Side-chain replacements in an antibody against a Thalassobacter DUF6455 protein

The antibody Fv covered a largely helical surface of the DUF6455 domain-containing protein from Thalassobacter. This surface took in the N-terminal tail, the helix that follows it and helical stretches farther along the chain, with acidic and basic side chains scattered among leucines and alanines. All structures and binding outcomes described here were computational predictions, and none was measured.

Target sequence: MALGDPRLHQDLMNRMAEAQGFDLRAEEAKGTLSAGDTSDMLLRCRGCGDVGGCTKALDAGEVPETCNNESRWDALRAISRM

Starting antibody: VH: EVQLQESGAELMKPGASVKISCKATGYTYTNPLTEWIKQRPGHSLEWIGEIDVVYGFTYYNEKVKGKVTFTADASSNTAYMQLSSLTSEDSAVYYCARFIYGKEYWGQGTTLTVSS VL: DIELTQSPATLSVTPGDSVSLSCRASQSVSESLHWYQQKSHESPRLLIKYADILASGIPSRFSGSGSGTDFTLSINSVETEDFGVYFCQQSYSESSTFGGGTKLDIK

This is the structural model for those sequences.
């Protein structure tokens, strides 16, 4: 199974986080993301079937409608409301 | 500061195997993906593949299929690349690299010389 | 594999000159094209990512442009520390590839 370029997807993950008000480096420092979580997120992002749609949405300042990491974003959003 | 330290130069005979290491220091981990790049003298850079040092996932350039095996030790934040059945075409400098939060870090390179 | 062709192979200039280096891809790589500098006996150093984004810590005299198949690295007012070899790299396909390099020499 082919995986996307890790540099591109690390950038997309950072942009996706920023679009939702998160800083992945800060989440790691706070302990709300582990190294294992980050590795899993990167692997899931690299398996995305719609990199073009994701990039276009983020370029427009919008959050993509679908994302392989949606459950992780849900978890981070839930933590931030506490 | 992040630093990638590779193992020392190797002088090997054809048919042998060698294992090159790349240890990351200066941070706790968050983007533990290590990439490997080959550069033969007078040639350009060739991407060999990658390994996630934490998760252990690997992906190889098709051109190195059967030649290269990646392994890792998460506790020491070290990636390894083993080359087998060495030939003179494997003589090169081998770099490891990591892309971490918008910055790219490179090891110093490991020179491998394969001669009869 | 996506082939990257760099030109010229060698470019001889005097410090203070402005130069442009070309990288052409055999098929579209969109904006997933990066530029590296490699000085003698040193590791490559990322200069430009995604065609036109300057990497952290890189002087503003470096700039990139292009999309699709035709890309340019520009150096405005070359300094003595800029001599070395410049490589382009595409990360669009599953297997990343590099161009053959352009050597920037002092005249």
């Amino acid at each position: 199974m082919a995986l996307g370029d890790p540099r591109l997807h690390q950038d997309l993950m950072n942009r996706m986080a920023e679009a939702q008000g998160f800083d992945l480096r800060a989440e790691e420092a706070k302990g709300t993301l582990s190294a294992g979580d980050t590795s899993d997120m990167l692997l899931r992002c690299r398996g995305c079937g719609d990199v073009g749609g994701c990039t276009k949405a983020l370029d427009a300042g919008e959050v993509p409608e679908t994302c392989n990491n949606e459950s992780r974003w849900d978890a981070l959003r839930a933590i931030s409301r506490m | 500061e992040v630093q990638l330290q590779e193992s020392g130069a190797e002088l090997m005979k054809p048919g042998a195997s060698v294992k090159i290491s790349c240890k990351a220091t200066g941070y706790t981990y968050t983007n533990p993906l290590t990439e490997w790049i080959k550069q033969r003298p007078g040639h350009s850079l060739e991407w060999i593949g990658e390994i996630d040092v934490v998760y252990g996932f690997t992906y190889y350039n098709e051109k190195v299929k059967g030649k290269v095996t990646f392994t890792a030790d998460a506790s020491s934040n070290t990636a390894y690349m083993q080359l087998s059945s060495l030939t003179s075409e494997d003589s090169a400098v081998y770099y490891c690299a990591r892309f971490i939060y918008g910055k790219e870090y490179w090891g110093q390179g490991t020179t491998l010389t394969v001669s009869s | 594999d996506i082939e990257l062709t760099q030109s010229p192979a060698t470019l001889s200039v005097t410090p203070g000159d402005s130069v442009s280096l070309s990288c052409r891809a055999s098929q579209s790589v969109s904006e997933s094209l990066h530029w590296y500098q490699q000085k003698s006996h040193e590791s490559p150093r990322l200069l430009i990512k995604y065609a036109d984004i300057l990497a952290s810590g890189i002087p503003s005299r470096f700039s990139g442009s292009g999309s699709g198949t035709d890309f340019t690295l520009s150096i405005n007012s070359v300094e003595t520390e800029d001599f070395g070899v410049y490589f382009c790299q595409q990360s669009y396909s599953e297997s990343s590839t590099f161009g053959g390099g352009t050597k920037l020499d002092i005249k």

Antibody residues carry H: for the heavy chain or L: for the light chain and are numbered sequentially along each; unprefixed residues belong to the target. Each mutant was built on the baseline, meaning the best design up to that point, and compared with it.

In the starting model, H:Glu35 and H:Glu104 formed salt bridges with Arg7, and H:Phe99 lay against Arg7, Gln10 and Asp11. CDR-H2 reached Ala35, Ser39, Leu43 and Arg46, while the light chain met the N-terminal segment.

Binding by the L:Y50M mutant was predicted to resemble that of the baseline, which was kept. L:Tyr50, in CDR-L2, had rested on Leu8 and hydrogen-bonded to its backbone. Methionine preserved only the nonpolar contact. Elsewhere, L:His34 picked up Asp5 and Arg7, and H:Phe57 left Leu3. The tyrosine's hydrogen bond seemed dispensable, or else these shifts compensated for it.

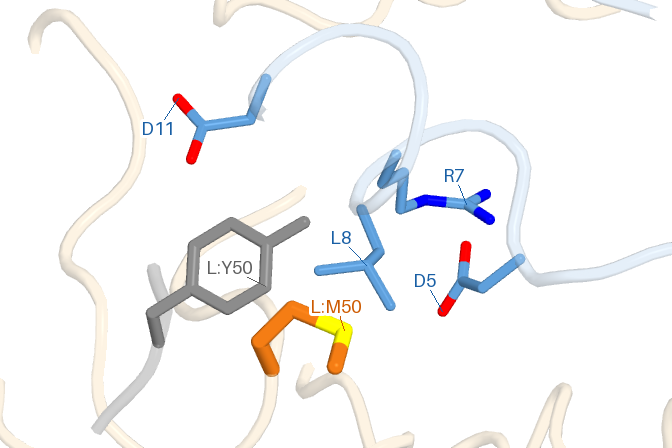
L:Y50M beside Asp5, Arg7, Leu8 and Asp11, with the old side chain in gray, the new one in orange and target residues in blue. Dashes in these pictures mark polar contacts in a single prediction; the discussion ignores those that don't recur across predictions.

After H:E35K/H:I100L, the antibody was expected to bind far more loosely, and the pair was dropped. No reliable pose emerged. H:Glu35 of CDR-H1 had been paired with Arg7, whereas H:Ile100 of CDR-H3 had only grazed Gln10. A lysine facing the arginine would replace attraction with repulsion, making it the likelier cause, although neither replacement was tested alone.

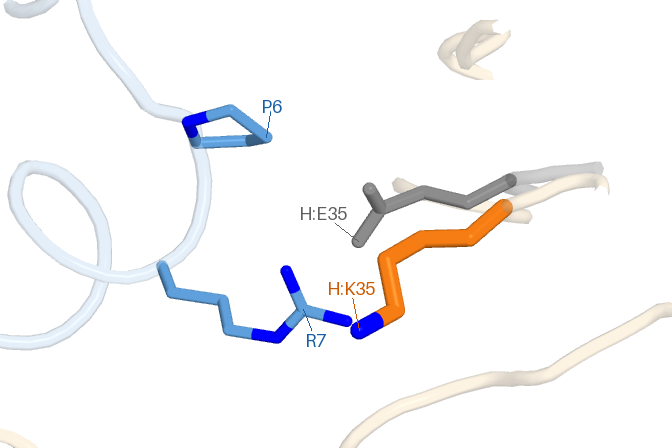
H:E35K near Pro6 and Arg7, with the mutant laid onto the earlier design's pose.

The L:Y50S/L:Y92D mutant was modelled to bind more tightly and became the baseline. Serine gave up the hydrogen bond of L:Tyr50 and kept only a glancing contact with Leu8. Position 92, in CDR-L3, had no persistent partner as either tyrosine or aspartate. L:His34 again engaged Asp5 and Arg7, but it had done so with L:Met50 for no net gain. The contacts therefore did not explain the improvement, and the credit could not be divided.

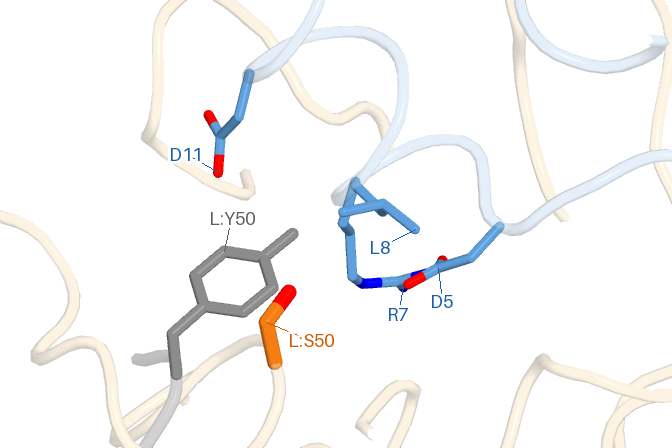
L:Y50S with Asp5, Arg7, Leu8 and Asp11.

Predicted binding by H:G102A/L:S91D was about level with the baseline, so neither replacement was retained. In CDR-L3, L:Ser91 had hydrogen-bonded to Asp5. Aspartate gained a salt bridge to Arg7 but put its negative charge next to Asp5, and the two effects may have cancelled. In CDR-H3, alanine lost the faint contact of H:Gly102 with Gln10.

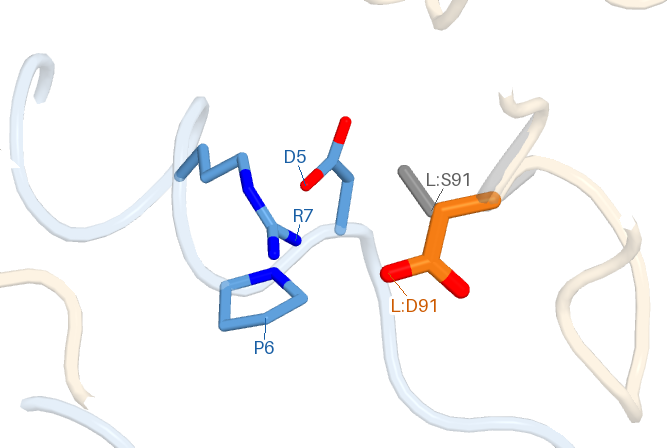
L:S91D with Asp5, Pro6 and Arg7.

With H:Y101N, the antibody was computed to bind much as before, and the baseline stood. H:Tyr101 of CDR-H3 had lain along Arg25, hydrogen-bonding to its backbone and to Glu28. The shorter asparagine just brushed Gln10 and Arg25, while H:Tyr55 shifted from Gly36 to Leu43. Despite looking well engaged, the tyrosine at 101 apparently contributed little that could not be made up.

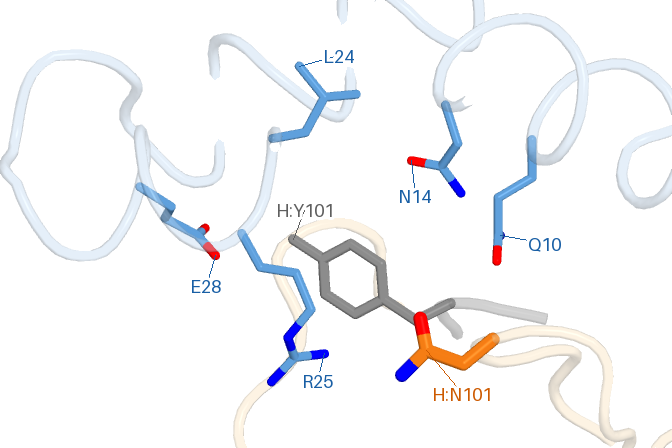
H:Y101N with Gln10, Asn14, Leu24, Arg25 and Glu28.

The H:E104W/L:Q89D mutant was predicted to bind far less tightly and was discarded. It could not be placed on the target with confidence. Tryptophan removed the CDR-H3 salt bridge from H:Glu104 to Arg7, and aspartate replaced a CDR-L3 glutamine at the fringe of the same arginine. Supplying an acid from the light chain evidently did not rescue this combination.

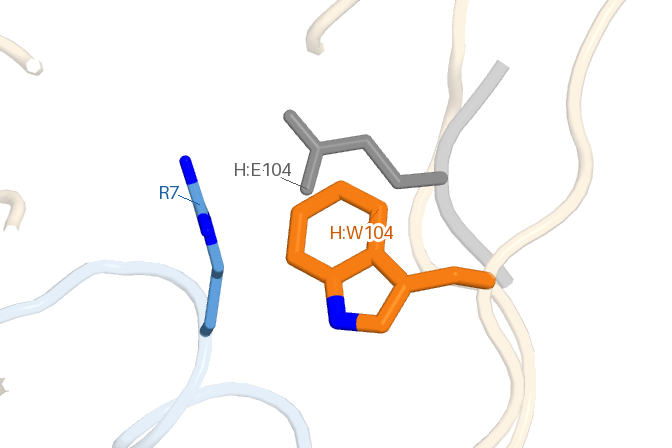
H:E104W next to Arg7.

Modelled binding by H:Y29V/H:Y101V trailed the baseline, and the tyrosines stayed. In CDR-H1, H:Tyr29 had leaned on Glu28, whereas valine touched Ala35. H:Val101 still met Arg25 but could make neither of the tyrosine's hydrogen bonds. Since asparagine had shed those bonds harmlessly, suspicion fell on position 29, though a β-branched residue at 101 might also have disturbed the loop.

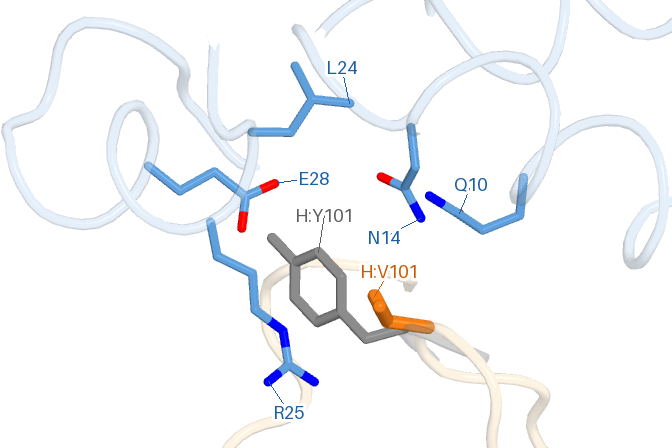
H:Y101V with Gln10, Asn14, Leu24, Arg25 and Glu28.

After H:E104Y/L:S32D, binding was expected to be far weaker, and this pair too was set aside. There was no trustworthy pose to inspect. Tyrosine took away the charge that H:Glu104 had offered Arg7. In CDR-L1, L:Ser32 had sat just within reach of Asp5 and Leu8, so aspartate there might have added repulsion from Asp5.

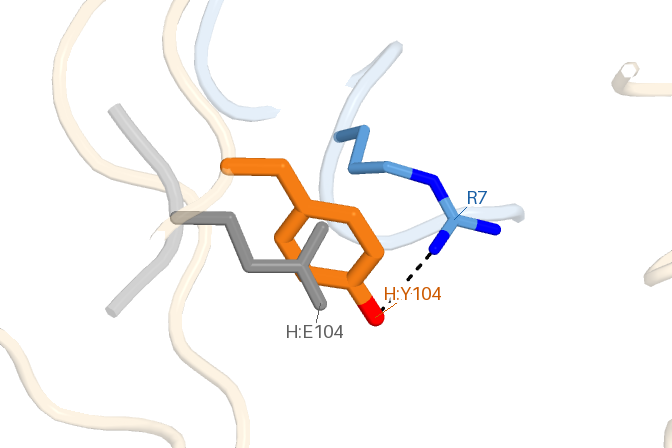
H:E104Y next to Arg7.

The H:F99Y mutant was predicted to bind far more tightly and took over as the baseline. In the preceding model, this CDR-H3 phenylalanine had lain against Arg7 and Gln10, with a backbone hydrogen bond to Gln10. Tyrosine kept the ring against both residues, also reached Asp11 and hydrogen-bonded to it, although the backbone bond was not seen. H:Tyr101 additionally met Asn14. This single replacement added only a hydroxyl, which probably gave the carboxylate a donor from a ring that already fitted.

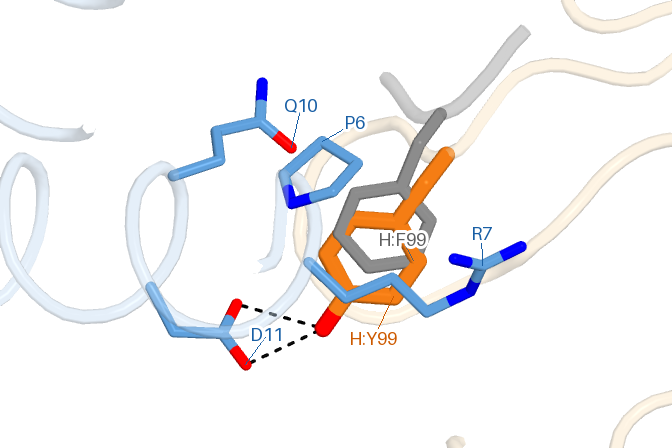
H:F99Y with Pro6, Arg7, Gln10 and Asp11.

Computed binding by H:P32H/H:Y99W fell below the new baseline, and the mutant was not kept. Tryptophan still covered Arg7 and Gln10 but lost Asp11, including the hydrogen bond. In CDR-H1, histidine touched Ala35 where proline had touched Ser39. The contacts of H:Tyr101 with Asn14 and L:Ser32 with Asp5 also disappeared. The result fitted a preference for the hydroxyl over a larger ring, though the histidine may have shared the blame.

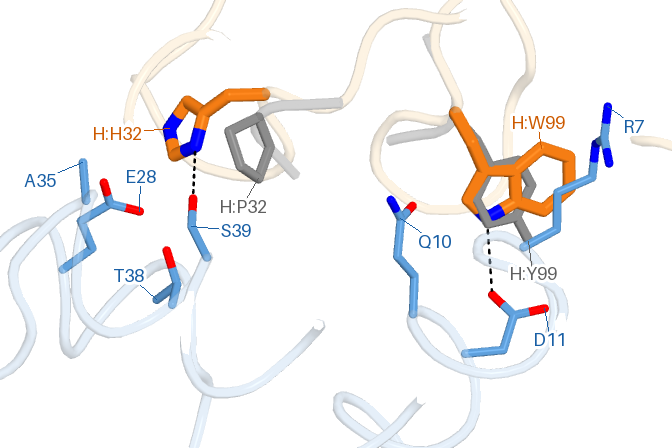
H:Y99W and H:P32H with Arg7, Gln10, Asp11, Glu28, Ala35, Thr38 and Ser39.

With H:D52N/L:S32K, the antibody was modelled to bind more loosely, leaving the baseline unchanged. Asparagine preserved the CDR-H2 hydrogen bond from position 52 to Ser39. Lysine, which might have paired with Asp5, instead lost the serine's contact there and only skimmed Leu8. Arg7 exchanged its salt bridge with H:Glu35 for hydrogen bonds to L:His34 and L:Gln89, and H:Thr30 bonded to Glu28. These mixed changes identified no single cause.

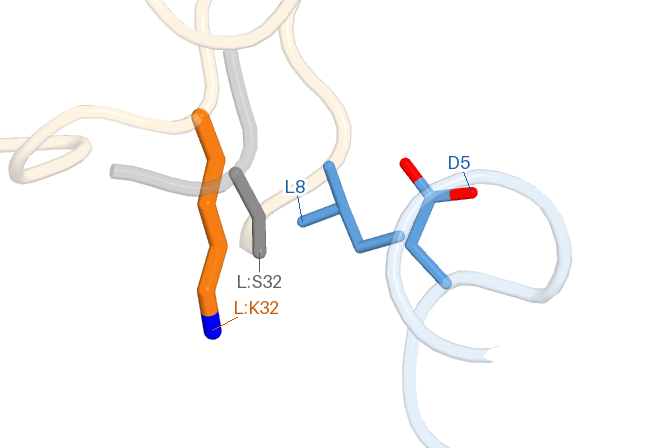
L:S32K with Asp5 and Leu8.

The L:K49Q mutant was expected to bind less tightly and was rejected. L:Lys49, a framework residue just before CDR-L2, had formed a salt bridge with Asp11. Glutamine reduced this to a neutral hydrogen bond, and the bridge between H:Glu35 and Arg7 also went. The loss plausibly came from giving up charge pairing with no new contact in return.

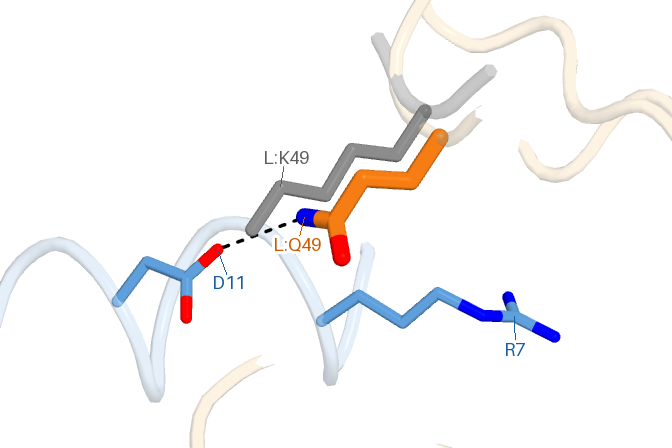
L:K49Q with Arg7 and Asp11.

Predicted binding by H:E104W alone fell far short of the baseline, so glutamate stayed. The indole lay against Arg7 but could not supply a salt bridge. L:His34 lost Asp5 and Arg7, and L:Ser32 lost Asp5, while H:Tyr99 gained a backbone bond to Gln10. Replacing this glutamate was thus enough for a large loss, suggesting that it had also driven the two earlier results involving position 104.

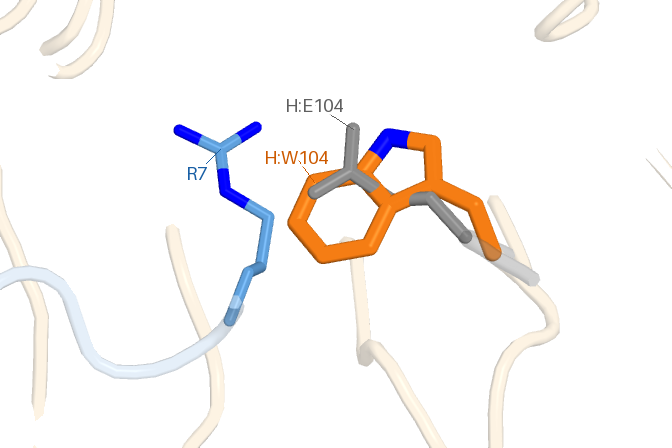
H:E104W beside Arg7.

After H:P32S/L:K49H, the antibody was computed to bind more tightly, and both replacements entered the baseline. Serine retained only a marginal contact with Ser39. Like glutamine, histidine at 49 traded the Asp11 salt bridge for a hydrogen bond, but its ring also lay against Arg7. L:His34 added packing on Asp5 and a hydrogen bond to Arg7, and H:Tyr99 bonded through its backbone to Gln10. H:Glu35 lost its salt bridge, and L:Ser32 left Asp5. Closer enclosure of Arg7 might explain the contrast with glutamine, but the serine could have contributed as well.

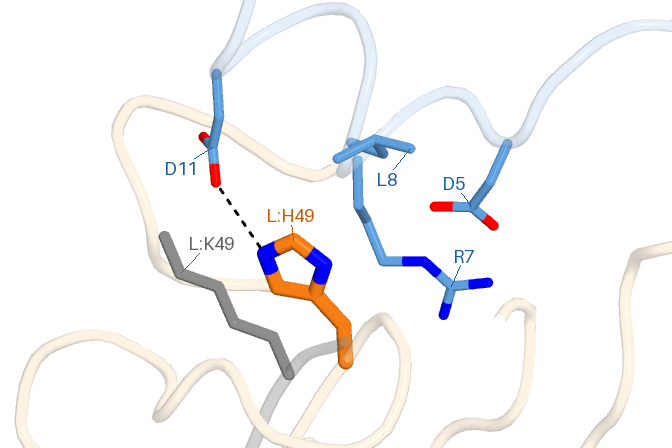
L:K49H with Asp5, Arg7, Leu8 and Asp11.

The L:E31D mutant was predicted to bind about as well as the baseline and was not adopted. Neither acid at this CDR-L1 position made a lasting contact with the target, so shortening it probably mattered little. The one interface change was that L:Glu94 no longer rested on Met1.

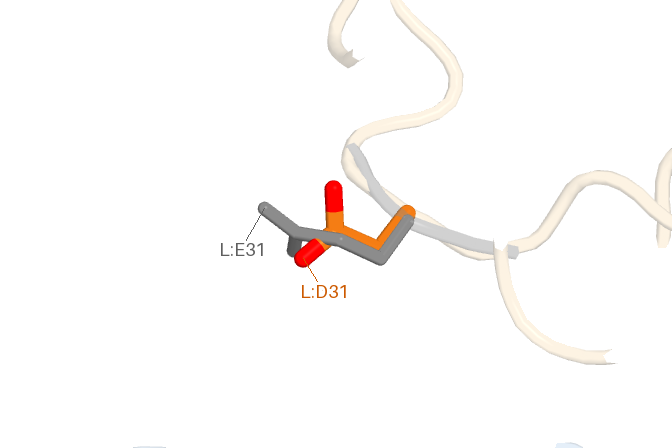
A close-up of L:E31D, with no target residue near enough to be drawn.

The best design overall carried H:P32S/H:F99Y/L:K49H/L:Y50S/L:Y92D. Its interface was modelled with confidence, and it was predicted to bind far more tightly than the starting antibody.

Final antibody: VH: EVQLQESGAELMKPGASVKISCKATGYTYTNSLTEWIKQRPGHSLEWIGEIDVVYGFTYYNEKVKGKVTFTADASSNTAYMQLSSLTSEDSAVYYCARYIYGKEYWGQGTTLTVSS VL: DIELTQSPATLSVTPGDSVSLSCRASQSVSESLHWYQQKSHESPRLLIHSADILASGIPSRFSGSGSGTDFTLSINSVETEDFGVYFCQQSDSESSTFGGGTKLDIK

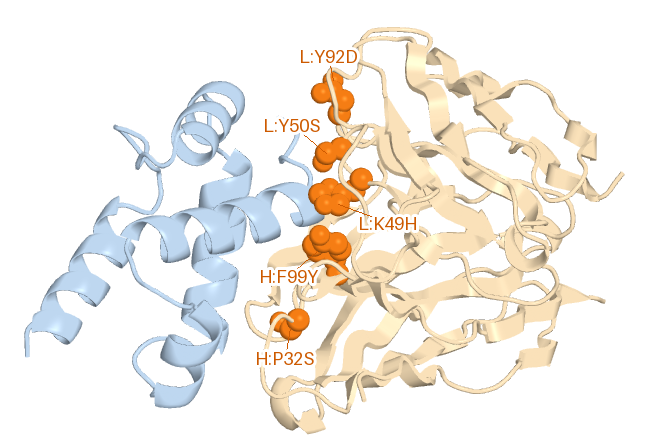
The whole final complex, with the target in pale blue, the antibody in pale orange and side chains that differ from the start as orange spheres.

The predictions favored, above all, a binder that surrounded Arg7 and satisfied Asp11. That meant glutamate at H:104 for the salt bridge, and tyrosine at H:99 to cover Arg7 and Gln10 while donating a hydrogen bond to Asp11. Histidine at L:49, alongside serine at H:32, served both Arg7 and Asp11. L:His34, L:Tyr36 and L:Gln89 completed the polar shell around the arginine, and L:His34 and L:Ser91 bonded to Asp5.

Farther out, the favored model paired H:Glu50 with Arg46 and H:Asp52 with Ser39, laid H:Tyr55 and H:Phe57 over Leu43, and set H:Tyr29 against Arg25 and Glu28, though none of these was varied alone. L:50 did not need an aromatic, H:101 tolerated asparagine, and L:31 accepted either acid.

The clearest thing to avoid was an aromatic in place of H:Glu104, followed by glutamine at L:49. On the weaker evidence of paired replacements, the predictions also disfavored lysine at H:35, even though that position's salt bridge proved dispensable, along with tryptophan at H:99 and a charge of either sign at L:32.